# Editing a minibinder against a polyketide cyclase/dehydrase/lipid transport protein

The target was a polyketide cyclase/dehydrase/lipid transport protein from Actinomycetes.

Target sequence: MTRDSRHISVTIERPAADVYTYAADPSNLPQWAAGLANSAVEFDDGEWVAESPMGRVRVSFARRNDFGVLDHTVTLPSGESVFNPLRVISYGDSCEVVFTVRRRPSMTEAEFDSDADAVSRDLASLKRRCEAH

Starting binder sequence: HRMTRREYWRRKLEEAEKRLEALIEALRNGGGFMRFSQIIPVLEAILSVLSNYVNTERVAYAYSKARETGDPEESIRIVLARVRYVKRLLEQ

Here is the predicted structure of the unmutated complex.
Amino acid sequence: MTRDSRHISVTIERPAADVYTYAADPSNLPQWAAGLANSAVEFDDGEWVAESPMGRVRVSFARRNDFGVLDHTVTLPSGESVFNPLRVISYGDSCEVVFTVRRRPSMTEAEFDSDADAVSRDLASLKRRCEAH
Amino acid sequence: HRMTRREYWRRKLEEAEKRLEALIEALRNGGGFMRFSQIIPVLEAILSVLSNYVNTERVAYAYSKARETGDPEESIRIVLARVRYVKRLLEQ
């Protein structure tokens, strides 16, 4: 079993608190998280629910905090879940946003590259969204 | 009045077809919440359902080859083509 991680990052030219507030609001997910662009996000029993091509997907975020932690678990209709570390790190009047992609035991290098590319696109979209006025 | 088993499975295949078509569109605009690794279990579950009606050995082989290249759209299209084939067999 190979345990690899890639830390995909972007610099956003906005204060960390502003980026955190925007990204921590799951109702904003359709604006920057591709694959959810045409989905409504609803709150149900302590979790955020999105209708996706994979079915009903549940997202549970870390409790609101002052440390930039946006770690979240995505639960698929099958009951299988994926934990995504996501951090907003202060950098002066800007911030760095880091999403950690983990390679599963069965993933090929090409599949892992595909996952990393998908995350990179979402972070680029988050940057554009936060930097627009 | 109960739905026949044929009608039930035909409806399941229609649902699978629509889901696969939506996945292709989502992947063209996709990102961290729609990653290839998260789609694999969905595709494999659909292949498992198809094995109740047709031999899936050749499709499973083609699917595994597409996975080796890390091409999520091709992987979906292979499964979609087979869903459409079985759906046509059930239409009469």

All structures and binding changes were predicted by computer, and none was measured at the bench.

## Round 1

Following the edit of binder phenylalanine 36 to alanine, predicted binding was enhanced. At the start of helix 2, alanine kept both the packing on target Glu111 and the backbone hydrogen bond to target Asp115, so the ring appeared dispensable. Binder Arg67 gained contacts with target Ser106 and Glu111, although binder Arg35 lost its salt bridge to target Asp115. The edited design became the template.

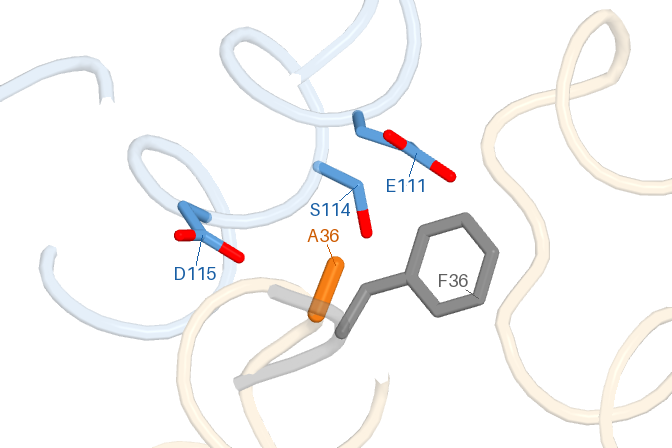
Phenylalanine 36 to alanine near target Glu111 and Asp115, with the old side chain gray, the new one orange and target residues blue. The close-ups each come from a single predicted structure, whose polar contacts are dashed; some don't hold up in repeat predictions, and the text doesn't count them.

## Round 2

Carrying the loop edit glycine 70 to serine, the binder was predicted to bind worse than the template. Serine retained the backbone hydrogen bond to target Ser114 and added packing on target Ala110 and Ser114, while binder Arg19 traded target Met54 for the backbone of Pro53. These contacts did not clearly explain the decline. Glycine stayed.

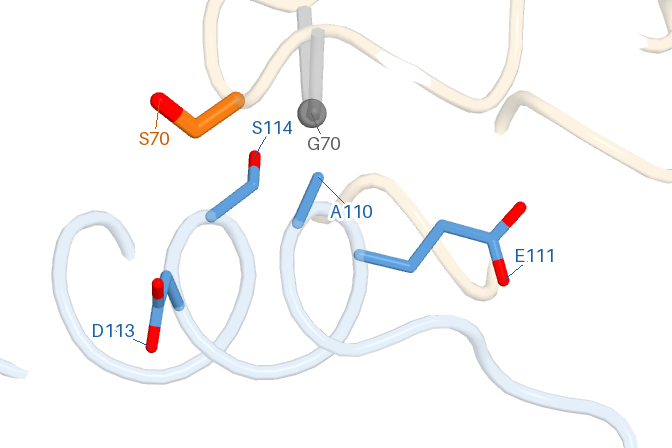
Glycine 70 to serine beside target Ala110, Glu111 and Ser114.

## Round 3

With arginine 67 to tyrosine installed, the design was expected to be a far inferior binder. From helix 3, arginine had formed a salt bridge with target Glu111 and hydrogen bonds with target Ser106 and Thr108. The variant could not be placed reliably, so its contacts were unknown, but losing a positive charge beside the glutamate was a plausible cause. Arginine was retained.

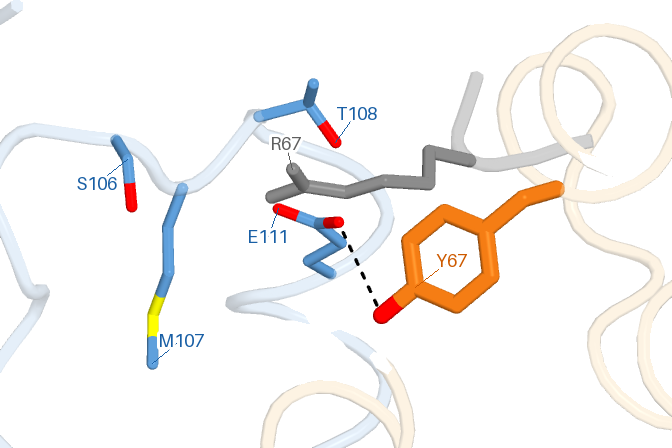
Arginine 67 to tyrosine with target Ser106, Thr108 and Glu111.

## Round 4

Following methionine 34 to isoleucine, modelled binding was essentially unaltered. This binder loop residue still touched target Gly35 and now also reached Met54. Binder Arg35 recovered its salt bridge, while binder Ala26 left target Pro53. Either hydrophobic side chain seemed adequate, and the template kept methionine.

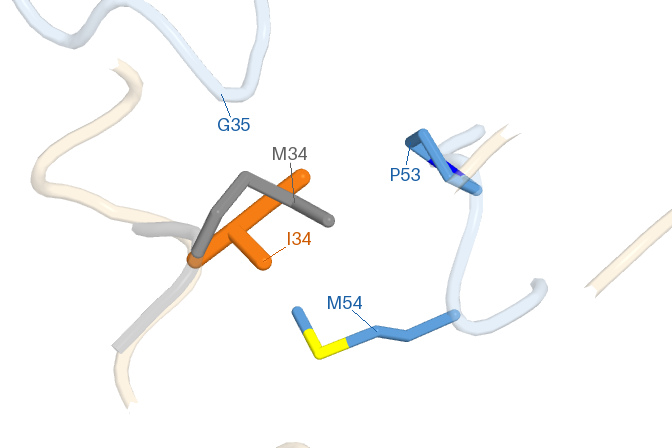
Methionine 34 to isoleucine near target Gly35, Pro53 and Met54.

## Round 5

Carrying phenylalanine 33 to valine, the binder was computed to bind much like the template. The ring had projected from its loop onto target Ala33, Gly35, Leu36 and Val74, whereas valine lay against target Ala118 and Arg121. The new contacts apparently made up for the old. The edit was set aside.

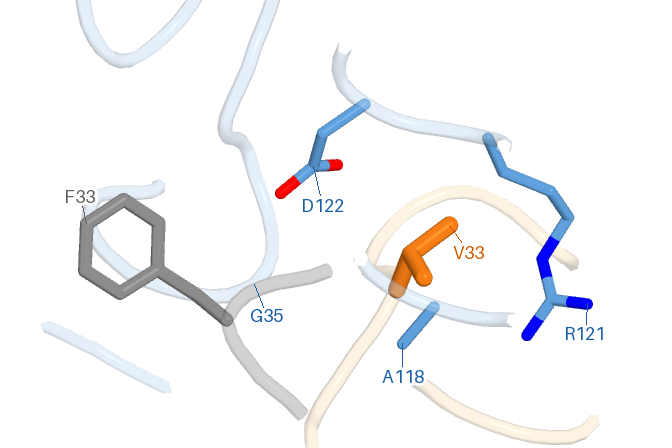
Phenylalanine 33 to valine near target Gly35, Ala118 and Arg121, with the old binder laid onto the new pose.

## Round 6

With arginine 19 to glutamate installed, the design was predicted to be a roughly equivalent binder. Arginine, in helix 1, had rested on target Met54, while glutamate only grazed target Ser78. Binder Ala22 picked up Met54, perhaps compensating. Positive charge seemed unnecessary here, but the template was left unchanged.

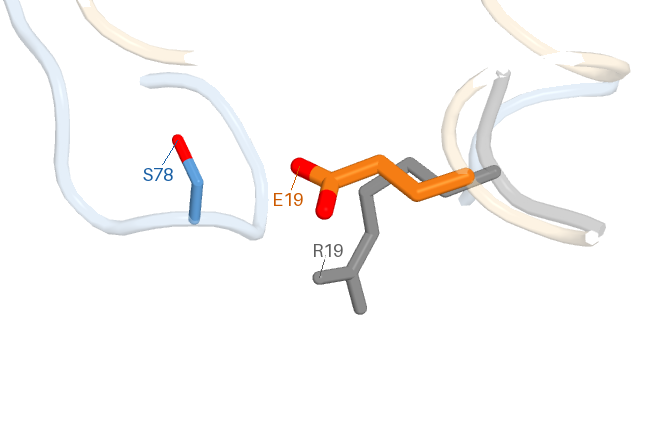
Arginine 19 to glutamate near target Ser78, with the old binder laid onto the new pose.

## Round 7

Following arginine 19 to leucine, predicted binding was about the same. Leucine leaned on target Met54 as arginine had, suggesting that an aliphatic side chain could stand in for arginine's hydrocarbon stem. The edit was not carried forward.

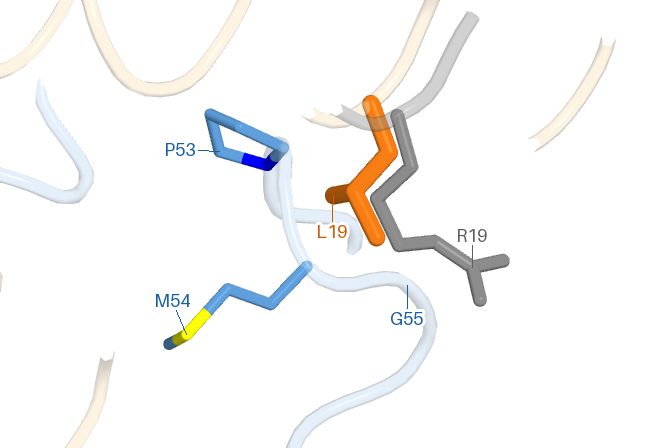
Arginine 19 to leucine beside target Pro53, Met54 and Gly55.

## Round 8

Carrying phenylalanine 33 to histidine, the binder was expected to bind better than the template. Like valine, histidine left the nonpolar patch for target Ala118 and Arg121. Since valine had brought no gain, the polar ring probably suited this partly charged helix face better. Binder Arg35 also regained its salt bridge to target Asp115, and binder Pro41 met target Leu76. This design became the template.

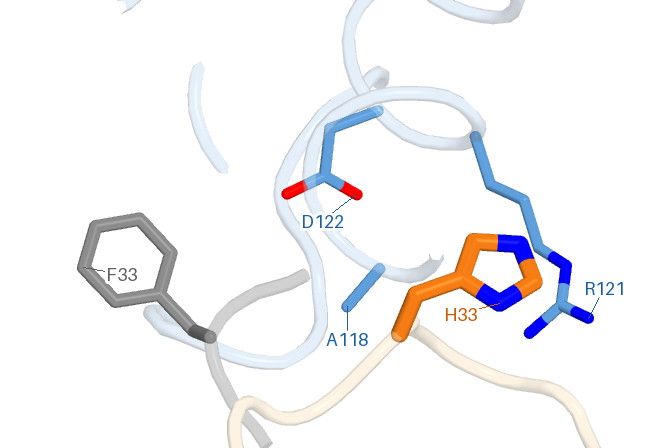
Phenylalanine 33 to histidine near target Ala118, Arg121 and Asp122, with the old binder laid onto the new pose.

## Round 9

With valine 42 to threonine installed, the design was computed to be a superior binder. Valine, in helix 2, had just brushed target Met54, and threonine brushed both Met54 and Leu76. The edit replaced a methyl with a hydroxyl, but no new hydrogen bond appeared, and the faint contacts left the gain unexplained. Threonine entered the template.

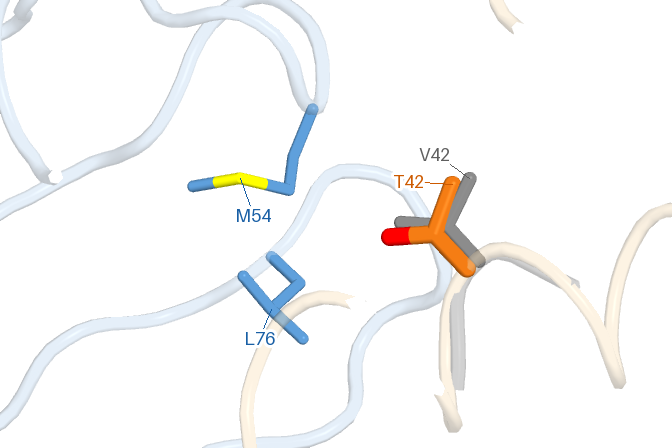
Valine 42 to threonine near target Met54 and Leu76.

## Round 10

Following glycine 32 to valine, methionine 34 to leucine, glutamine 38 to leucine and proline 72 to leucine, predicted binding was enhanced. In helix 2, binder Leu38 extended glutamine's contacts with target Met54 and Leu76 to Val74 and Val82, a nonpolar surface well matched to leucine.

In the loop, binder Val32 exchanged a backbone hydrogen bond to target Arg121 for packing on target Ala34, and binder Leu34 stayed on target Gly35 and Pro53. Binder Leu72, in helix 4, came lightly against target Ser114. Better hydrophobic packing may have helped, but no single edit could be credited. All four joined the template.

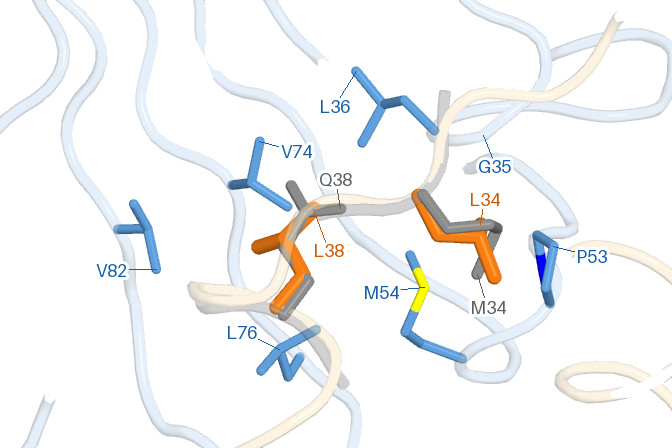
Glutamine 38 to leucine and methionine 34 to leucine among target Gly35, Pro53, Met54, Val74, Leu76 and Val82.

## Round 11

Carrying proline 41 to leucine, the binder was predicted to bind about as well as the template. Leucine preserved this helix 2 position's packing on target Leu76 and Glu80 and reached Arg104. Binder Ser37 gained target Met107, but binder Arg35 lost target Phe99, so the changes may have cancelled. Proline stayed.

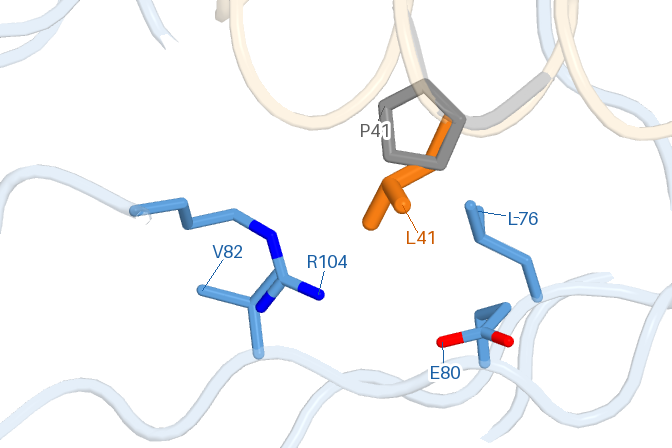
Proline 41 to leucine near target Leu76, Glu80 and Arg104.

## Round 12

With the loop edit arginine 35 to glutamine installed, the design was expected to be an inferior binder. Glutamine still lay against target Asp115 and Val119, but lost the salt bridge to Asp115, the hydrogen bond to Asn84 and the packing on Phe99. The site appeared to reward both arginine's reach and its charge. The edit was dropped.

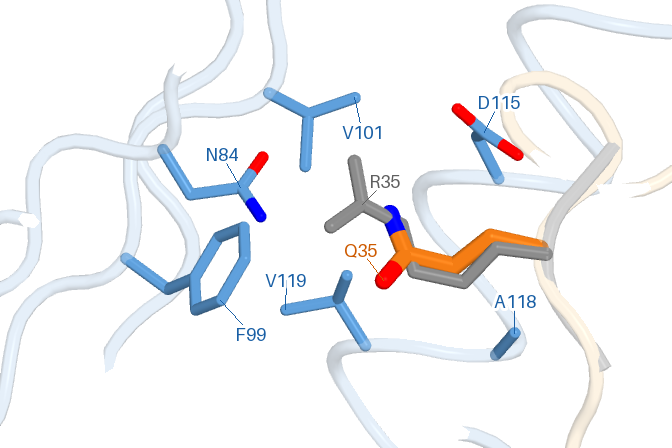
Arginine 35 to glutamine among target Asn84, Phe99, Asp115 and Val119.

## Round 13

Following proline 41 to asparagine, modelled binding was reduced. Asparagine touched target Leu76 but no longer Glu80, and binder Leu38 and Arg35 lost target Val74 and Phe99, respectively. As leucine had been tolerated, a polar amide probably fitted here less well than a nonpolar side chain. The template kept proline.

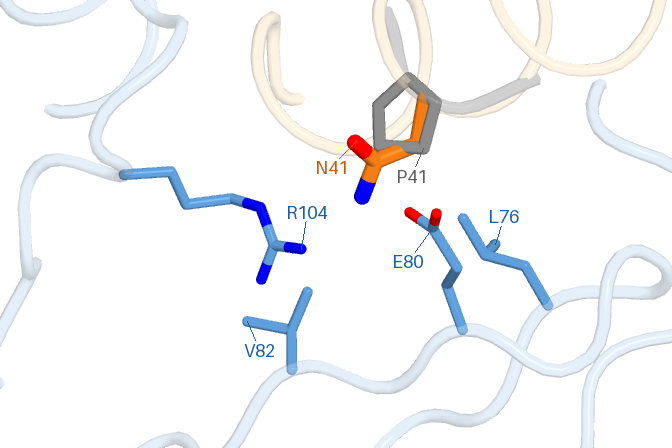
Asparagine in place of proline 41, near target Leu76 and Glu80.

## Round 14

Carrying isoleucine 39 to alanine, the binder was computed to bind much like the template. Both side chains only skimmed target Met54 from helix 2, suggesting that bulk here added little to the interface. Isoleucine was retained.

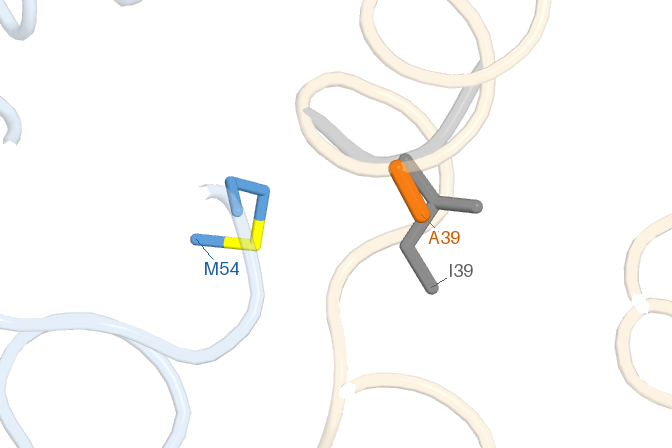
Isoleucine 39 to alanine beside target Met54.

## Round 15

With leucine 23 to isoleucine, leucine 38 to methionine, proline 41 to leucine and isoleucine 76 to valine installed, the design was predicted to be a comparable binder. Binder Ile23, in helix 1, still covered target Pro53 and Met54, and binder Met38 kept leucine's partners. Binder Leu41 again reached target Arg104, while binder position 76, in helix 4, made no lasting contact in either form. Conserved nonpolar character likely explained the tolerance. None of the edits was kept.

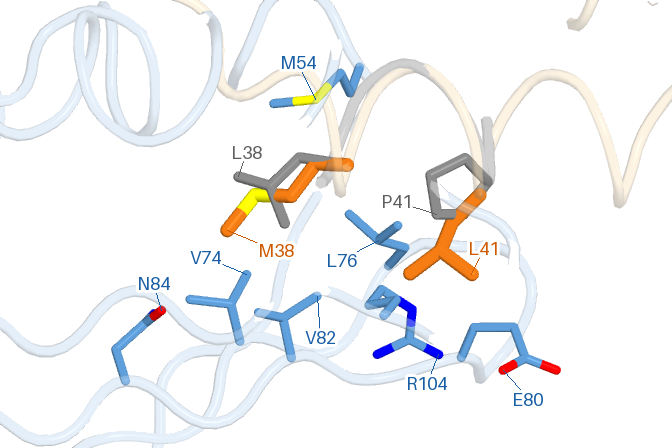
Leucine 38 to methionine and proline 41 to leucine near target Met54, Val74, Leu76, Glu80, Val82 and Arg104.

## Round 16

Following alanine 22 to leucine, predicted binding was practically unaltered. Alanine had sat at the fringe of target Pro53, and the larger leucine found no consistent partner. Nearby in helix 1, binder Arg19 switched its hydrogen bonding from the backbone of target Met54 to those of Ser52 and Pro53. The template was unchanged.

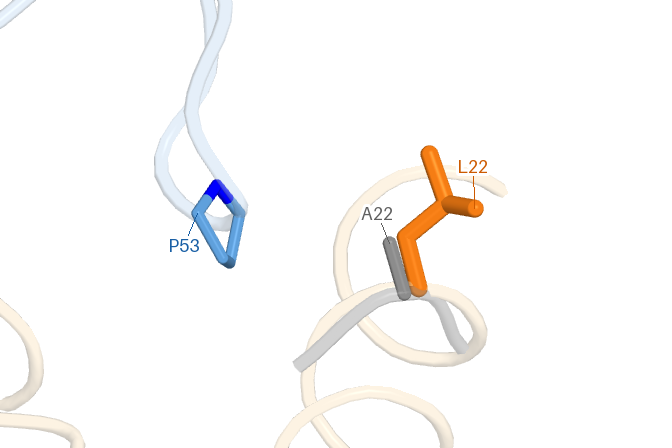
Alanine 22 to leucine near target Pro53.

## Round 17

Carrying arginine 19 to tyrosine, the binder was expected to bind far worse than the template. Arginine had packed on target Met54 and Gly55 and hydrogen bonded to the Met54 backbone. Tyrosine instead occupied target Pro53, which binder Leu23 and Ala26 both lost. Glutamate and leucine had been tolerated on an earlier template, so a bulky ring disturbing its neighbours seemed a likelier cause than lost charge. Arginine stayed.

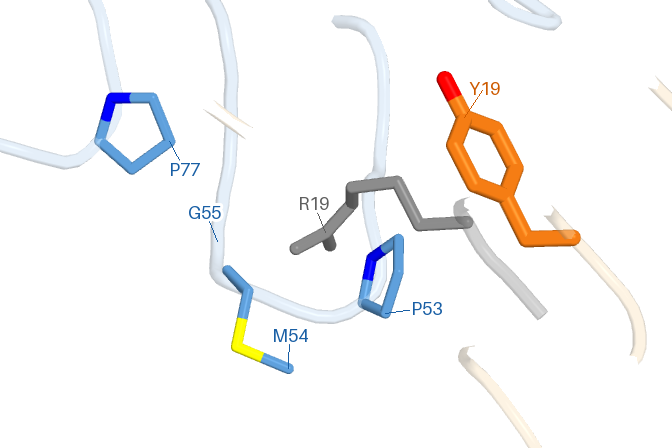
Arginine 19 to tyrosine beside target Pro53, Met54 and Gly55.

## Round 18

With glycine 70 to serine installed, this time on the updated template, the design was computed to be a near-equivalent binder. Serine turned glycine's glancing contact with target Ala110 and Glu111 into firmer packing. The same edit had been unfavorable in round 2, so its effect apparently depended on the surrounding design. It was not adopted.

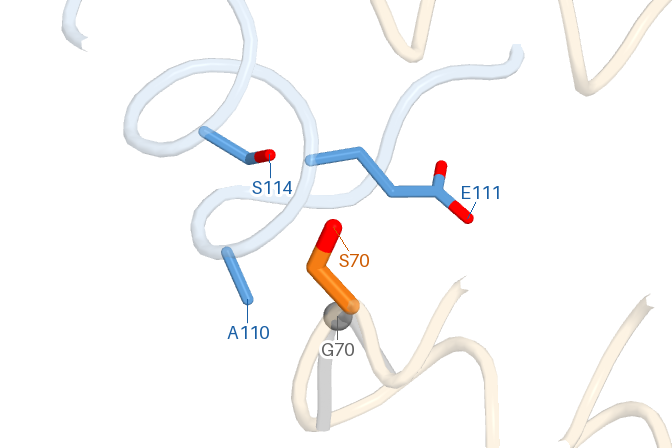
Glycine 70 to serine near target Ala110, Glu111 and Ser114.

## Round 19

Following valine 32 to glutamate, arginine 35 to methionine, proline 41 to glycine and arginine 67 to threonine, predicted binding was greatly reduced. No dependable pose emerged. The edits removed the side chains that had packed on target Ala34, Leu76 and Glu80, along with the arginines paired with target Asp115 and Glu111. Rounds 3 and 12 made the arginines likely contributors, but the effects could not be separated. All four edits were discarded.

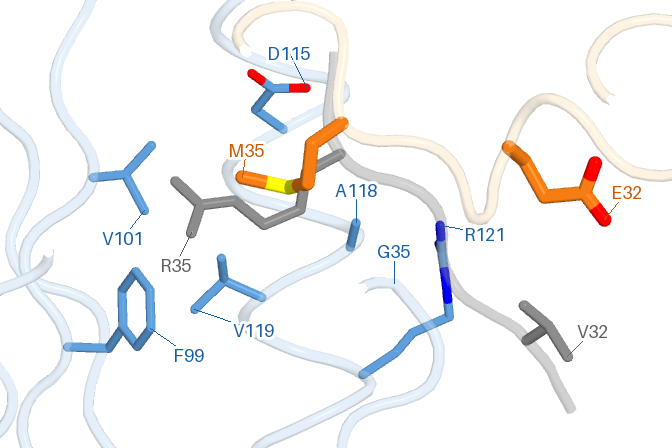
Arginine 35 to methionine and valine 32 to glutamate near target Gly35, Phe99, Asp115, Val119 and Arg121.

## The best design

The round 10 design was the best overall, predicted to bind far better than the start and with a confidently modelled interface. Its new residues were Val32, His33, Leu34, Ala36, Leu38, Thr42 and Leu72.

Final binder sequence: HRMTRREYWRRKLEEAEKRLEALIEALRNGGVHLRASLIIPTLEAILSVLSNYVNTERVAYAYSKARETGDLEESIRIVLARVRYVKRLLEQ

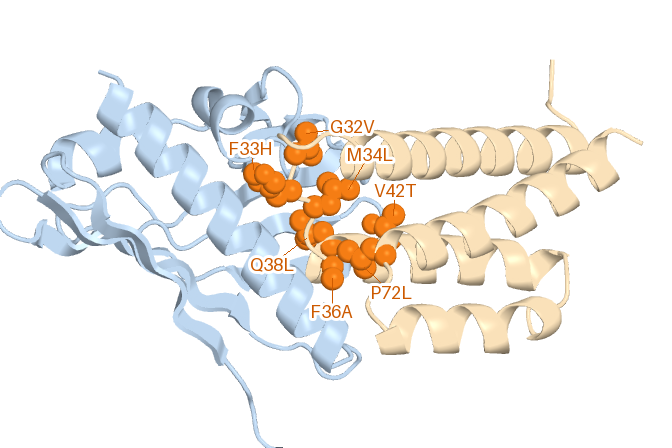
The final complex, with the target pale blue, the binder pale orange and side chains that differ from the start as orange spheres.

## What the target wanted from a binder

The predictions favored arginines at binder positions 35 and 67, paired with target Asp115 and Glu111 and hydrogen bonded to nearby residues. Between them in sequence, a small alanine sufficed at 36, where its backbone joined binder Ser37 in holding target Asp115. Histidine was preferred at 33, and in the final model it lay on target Ala118 and Arg121 and hydrogen bonded to Asp122. Threonine was preferred at 42 for unclear reasons.

The remaining surface suited aliphatic side chains: leucine or methionine at binder position 38 against target Met54, Val74, Leu76 and Val82, proline or leucine at 41 against target Leu76, and nonpolar residues at 23, 26, 32 and 34 along the target's Pro53 and Gly35 loops.

The predictions argued against replacing Arg35 or Arg67 with neutral residues, and against tyrosine at 19 or asparagine at 41. Extra bulk at binder positions 22 and 70 brought no predicted benefit.